Student: A histidine just ahead of a strand sits in the contact site of our target, molybdenum cofactor biosynthesis protein B from Dehalococcoidia. A helical minibinder lies across it.

Target: MGHIEHEALAPKSVSVAVITVSDSRTLETDESGRLIKDVLINHSHRIHSYHLLPNNTPGLDSLMEDLLGSAGIDAVVITGGTGLSHKDITIETVSPKFQKRMDGFGELFRSLSYQEIGAASVLSRAAGGITNGKVVLCLPGSAAAVRLALEKIIVPELPHMVREASR

Starting binder: MTRAELRKLVDKIHADFNDAMHDLHKAVAKNIESKKTKYKIQNISSKMDSLMYEASRDMKRLLR

Tutor: That is the target's His48. All structures and binding effects here are computed, not measured. Each step edits the incumbent, the best binder so far, and is compared with it.

Student: Take binder Tyr53 to His. The tyrosine rests against the target's His48, Ser49, His51 and Leu67. Would you keep the variant or drop it?

Tutor: Drop it; predicted binding suffers badly, and the binder cannot be placed reliably. The smaller, more polar ring probably covers this patch poorly.

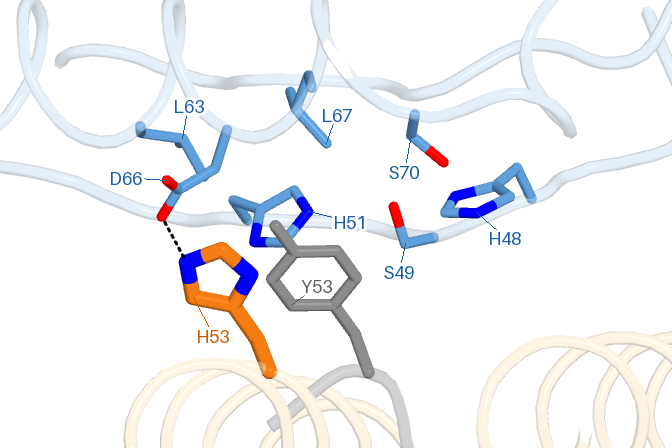
Tyr53 to His near His48, Ser49, His51 and Leu67, with the old side chain gray, the new one orange and target residues blue. The close-ups each come from a single predicted structure, whose polar contacts are dashed; the description keeps to bonds found in a majority of the models.

Student: Consider His14 to Lys, Lys26 to Ala and Gln42 to Asn. His14 touches target His48 and hydrogen-bonds to its backbone, Lys26 grazes Ile41, and Gln42 meets Arg34. Does the binder become less sticky?

Tutor: Yes, far less sticky in the prediction, with no trustworthy arrangement. Losing the His14 bond may matter, but the edits cannot be separated.

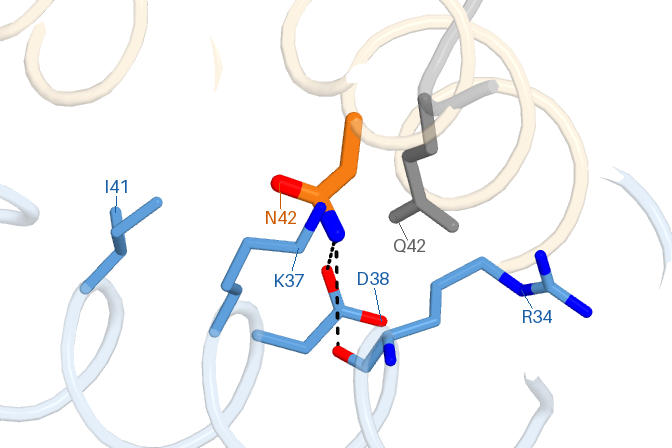
Gln42 to Asn beside target Arg34, Lys37, Asp38 and Ile41.

Student: Tyr39 hydrogen-bonds to target Arg34 and the Glu28 backbone, Ser50 brushes target Tyr50, and Tyr53 covers its patch. What do Tyr39 to Asn, Ser50 to Met and Tyr53 to Asn do to the strength of the complex?

Tutor: They weaken it greatly in the model, leaving its geometry uncertain. Removing aromatic surface is a plausible cause, though no single edit can be blamed.

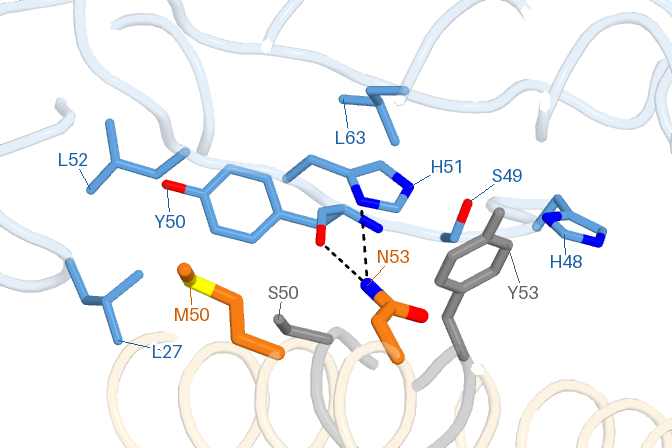
Tyr53 to Asn and Ser50 to Met near target His48, Ser49, Tyr50 and His51.

Student: Judge Asn18 to Gln, Lys26 to Glu and Asp49 to Asn. Asn18 touches target His48, Lys26 skims Ile41, and Asp49 forms a salt bridge with Lys37. Does binding drop?

Tutor: Yes, predicted binding drops steeply. Gln18 hydrogen-bonds to target Ser15 and touches Arg46 and His48, while Glu26 has no lasting partner. Asn49 meets target Ser49, and binder Asn43 leaves Glu28. Giving up the salt bridge for so little may contribute.

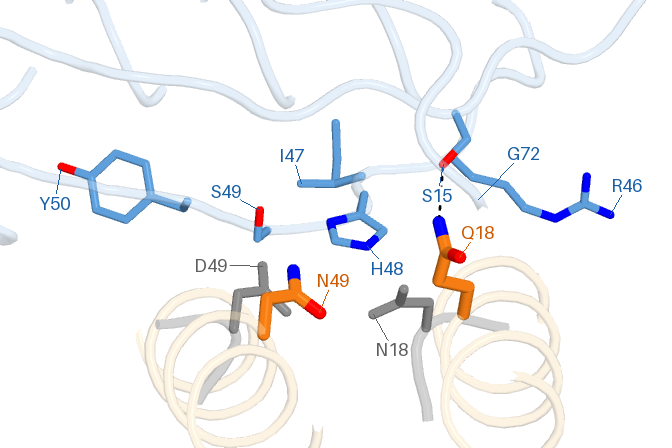
Asn18 to Gln and Asp49 to Asn near target Ser15, Arg46, His48 and Ser49.

Student: Asn43 lies against target Glu28 and hydrogen-bonds to Arg34. Suppose Asn43 to Gln were present. Would this be a poorer binder?

Tutor: Yes, a poorer one by prediction. Gln43 keeps touching Glu28 and bonds to its backbone, but the Arg34 bond goes, as does binder His22's bond to Arg46. The longer side chain may shift how the binder sits.

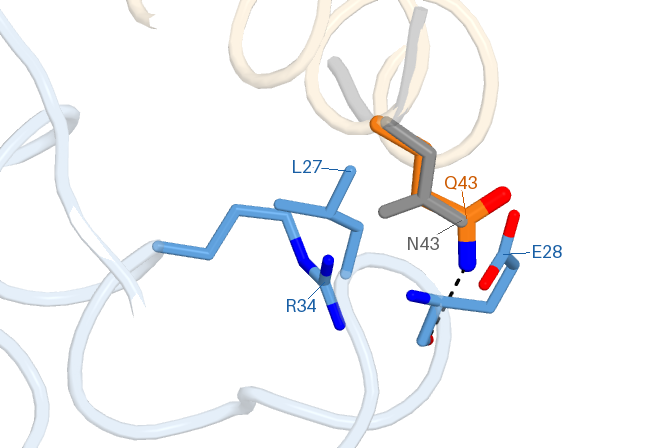
Asn43 to Gln beside target Leu27, Glu28 and Arg34.

Student: And Asn43 to Gly, at that same contact with Glu28 and Arg34: keep or drop?

Tutor: Drop it; modelled binding suffers. Gly43 only grazes target Leu27 and Arg34, and binder His22 again loses its Arg46 bond. Glycine offers little to pack with and may loosen the helix.

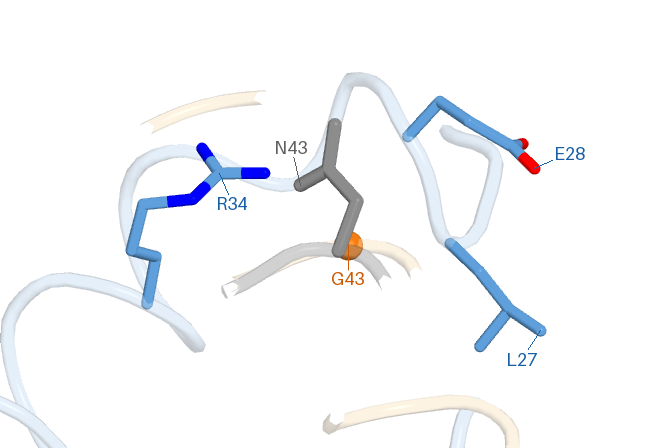
Asn43 to Gly beside target Leu27, Glu28 and Arg34.

Student: Arg57 only brushes target Asp66. With Arg57 to Pro, does the binder become less sticky?

Tutor: Yes, much less, the model predicts, and it finds no dependable placement. So light a contact hardly explains that. More likely proline, which cannot donate a backbone hydrogen bond, disrupts the second helix.

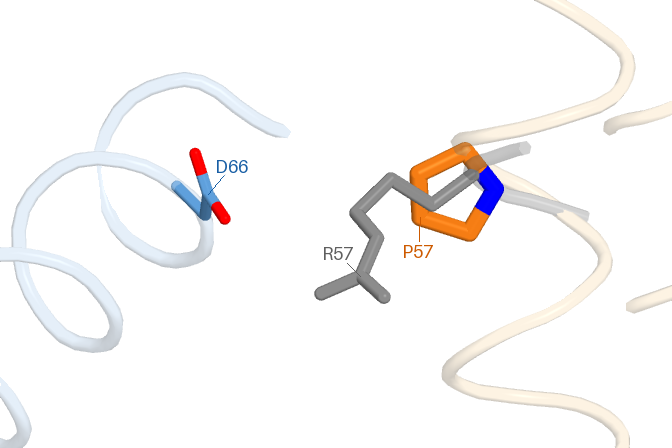
Arg57 to Pro near target Asp66, laid onto the earlier design's pose.

Student: What does His14 to Tyr do to the complex, given the histidine's packing and backbone bond with target His48?

Tutor: It weakens the computed complex severely, and the binder's position becomes unclear. Histidine's compact ring may suit that bond in a way longer side chains cannot.

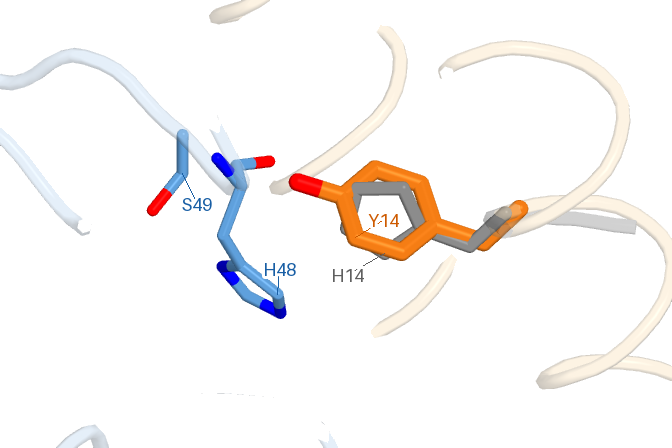
His14 to Tyr near target His48 and Ser49, laid onto the earlier design's pose.

Student: Judge Asn43 to Arg, again where asparagine meets target Glu28 and Arg34. Does binding drop?

Tutor: Yes, predicted binding plunges, with no credible arrangement. Although Glu28 offers an opposite charge, a long positive side chain may crowd and repel Arg34.

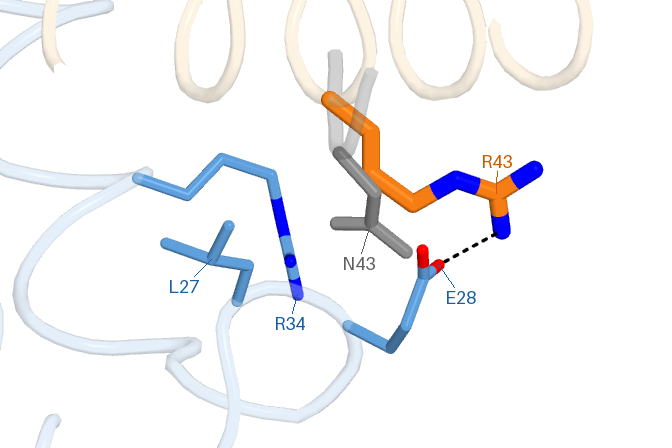
Asn43 to Arg beside target Leu27, Glu28 and Arg34.

Student: Suppose Asp49 to Tyr replaced the salt bridge to target Lys37. Would the binder be poorer?

Tutor: No, it is predicted to be better, and becomes the incumbent. Tyr49 lies against the target's Lys37, Ile47 and Ser49. Lysine has a long nonpolar stem, and covering it along with Ile47 probably outweighs an exposed charge pair.

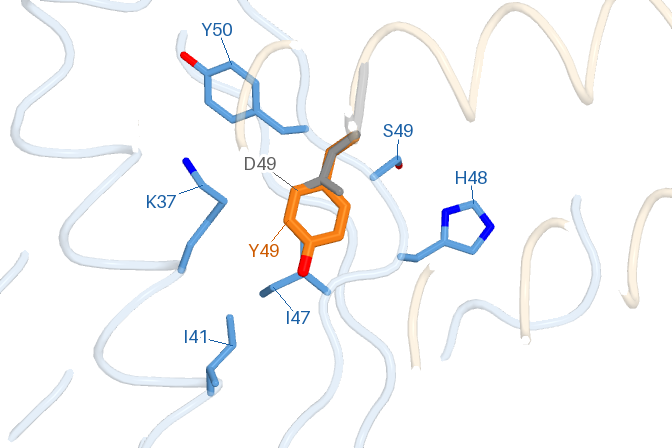
Asp49 to Tyr among target Lys37, Ile41, Ile47 and Ser49.

Student: His22 touches target Ile41, Ser44 and Arg46, hydrogen-bonding to Arg46 and the His45 backbone. Would you keep His22 to Tyr or drop it?

Tutor: Keep it; predicted binding improves, so it joins Tyr49 in the incumbent. Tyr22 loses those hydrogen bonds but rests on Ile41, Ser44, His45 and Arg46. Broad ring contact seems worth more here.

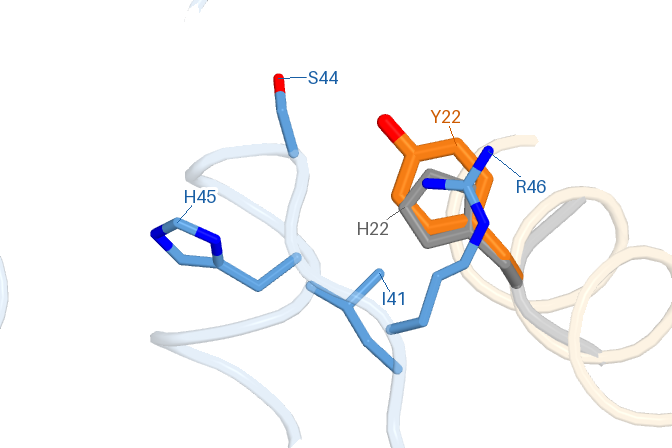
His22 to Tyr against target Ile41, Ser44, His45 and Arg46.

Student: Ile32, in the binder's loop, has no persistent target contact. Does Ile32 to Val make the binder less sticky?

Tutor: No, about equally sticky in the model, and the incumbent stays. Valine also stays clear of the target, presumably why little changes.

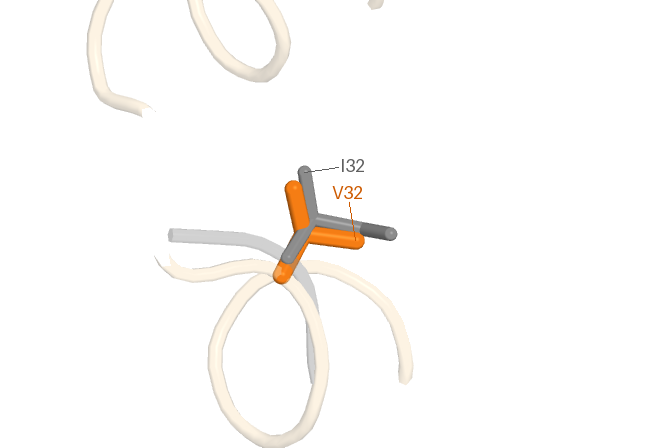
Ile32 to Val, with no target residue near enough to draw.

Student: Asn18 now touches target His48 and bonds to its backbone, Lys26 leans on Ile41, and Leu62 has no regular partner. What do Asn18 to Val, Lys26 to Ile and Leu62 to Ala do to the complex?

Tutor: They strengthen it in the prediction, and all are carried forward. Val18 nestles against target Arg46, Ile47 and His48, Ile26 skims Ile41, and Ala62 stays away. Binder Tyr22 loses contact with His45, and Tyr53 with Leu63. Nonpolar packing at 18 might help, but the credit belongs to the set.

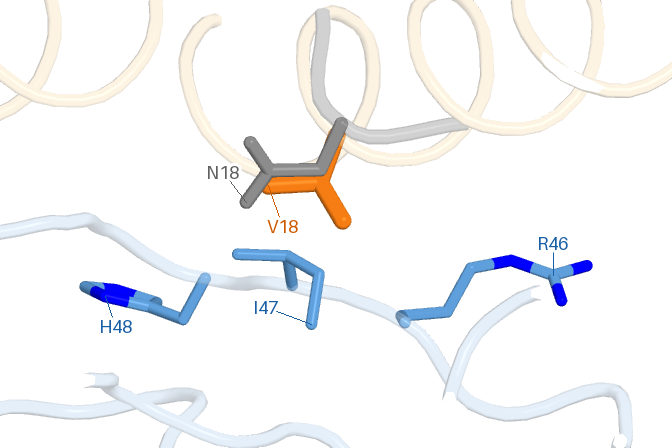
Asn18 to Val beside target Arg46, Ile47 and His48.

Student: Judge Tyr22 to Glu, Gln42 to Glu and Tyr49 to Trp. Tyr22 covers target Ile41, Ser44 and Arg46; Gln42 touches Arg34; Tyr49 covers Lys37, Ile47, Ser49 and Tyr50. Does binding drop?

Tutor: Yes, computed binding drops sharply. Glu22 merely grazes Arg46, and Glu42 keeps Arg34 but sits near the like charge of Asp38. Trp49 adds contact with Ile41 and a bond to the Ile47 backbone. The lost ring and the repulsion are likely culprits, so tryptophan's own effect is unknown.

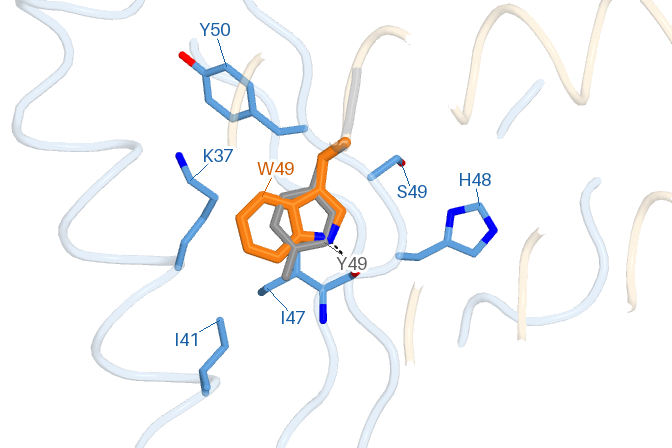
Tyr49 to Trp among target Lys37, Ile41, Ile47, Ser49 and Tyr50.

Student: Suppose Val18 to Ala were present, where valine meets target Arg46, Ile47 and His48. A poorer binder?

Tutor: No, predicted to be about as good, and the incumbent stands. Ala18 only brushes Arg46 and Ile47, which suggests valine's packing is not essential.

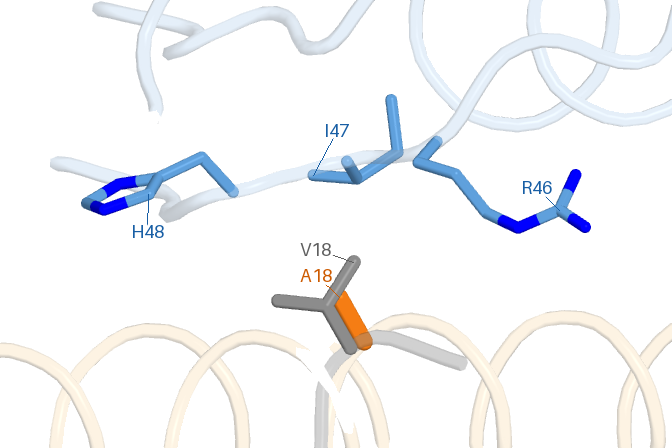
Val18 to Ala beside target Arg46, Ile47 and His48.

Student: His25 hydrogen-bonds to target Asp38 and Asn42 and touches Asp38 and Ile41. Keep or drop His25 to Thr?

Tutor: Either way; predicted binding hardly shifts, so His25 stays. Thr25 retains only Ile41, but binder Ile26 settles onto Ile41, and binder Asn43 and Ser46 onto Leu27. That packing may offset the lost bonds.

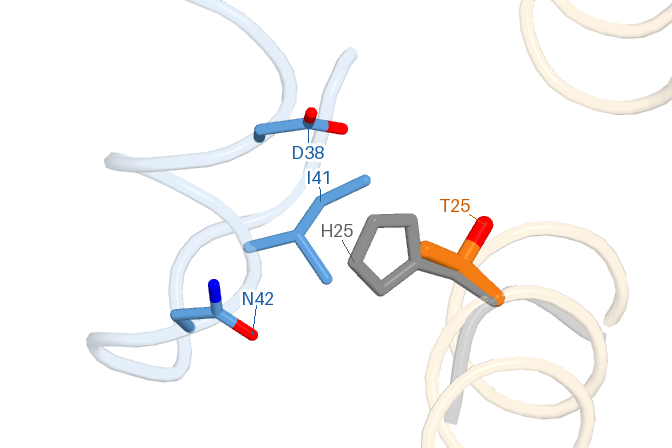
His25 to Thr near target Asp38, Ile41 and Asn42.

Student: With Val18 to Ile, at that contact with target Arg46, Ile47 and His48, does the binder become less sticky?

Tutor: No, about equally sticky by prediction, so valine remains. Ile18 touches Arg46 and His48. The position appears to tolerate nonpolar side chains of several sizes.

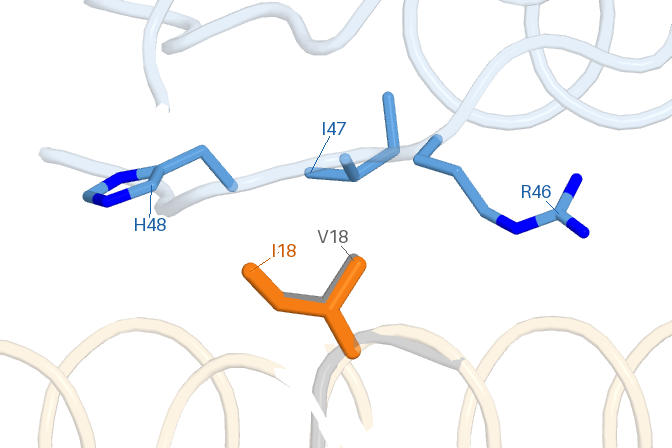
Val18 to Ile beside target Arg46, Ile47 and His48.

Student: Asn43 still touches target Glu28 and bonds to Arg34. What does Asn43 to Ile do to the complex?

Tutor: Nothing notable in the model, and asparagine stays. Ile43 gives up the bond and rests on target Leu27 and Glu28. A medium-sized side chain may matter more than the bond, though Gln, Gly and Arg were tried on an earlier incumbent.

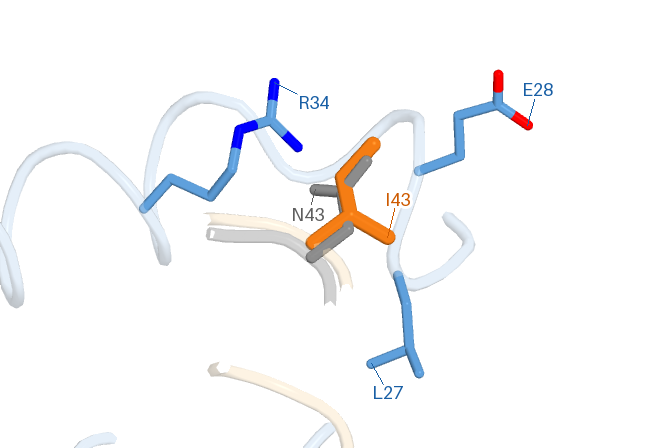
Asn43 to Ile beside target Leu27, Glu28 and Arg34.

Student: Judge Asp19 to Ser, where aspartate forms a salt bridge with target Arg46. Does binding drop?

Tutor: Yes, predicted binding drops heavily, so Asp19 stays. Ser19 scarcely reaches Arg46, and binder His25 loses its hold on Asp38 and Asn42. The salt bridge probably anchors the first helix.

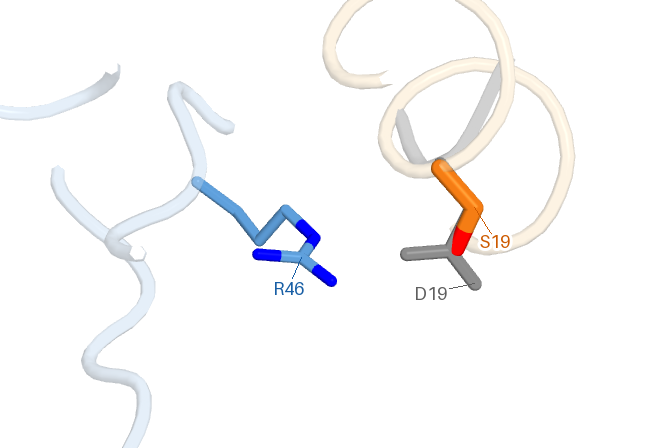
Asp19 to Ser beside target Arg46.

Student: Which design comes out best?

Tutor: The one carrying Asn18 to Val, His22 to Tyr, Lys26 to Ile, Asp49 to Tyr and Leu62 to Ala. It is predicted to bind far better than the start, with a confidently modelled interface.

Final binder: MTRAELRKLVDKIHADFVDAMYDLHIAVAKNIESKKTKYKIQNISSKMYSLMYEASRDMKRALR

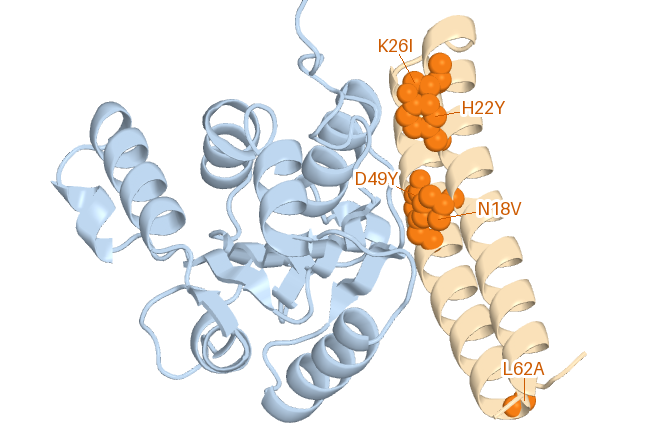
The whole final complex, target pale blue and binder pale orange, with changed side chains as orange spheres.

Student: So what does this target want from a binder?

Tutor: The predictions favor tyrosines at three binder positions: 22 over the target's Ile41, Ser44 and Arg46; 49 over Lys37, Ile47, Ser49 and Tyr50; and 53 over His48, Ser49, His51 and Leu67. They also favor two polar anchors, binder His14 at the His48 backbone and Asp19 paired with Arg46. Binder Ser46 bonds to Lys37 and Arg61 pairs with Asp66, though neither is tested.

Position 18 accepts Ala, Val or Ile, position 25 His or Thr, and position 43 a medium-sized Asn or Ile. The predictions argue against Gly, Gln or Arg at 43, proline within the second helix, replacing the polar anchors and shrinking the ring at 53. Less certainly, since the evidence comes from combined edits, they discourage acidic side chains at 22 or close to target Asp38.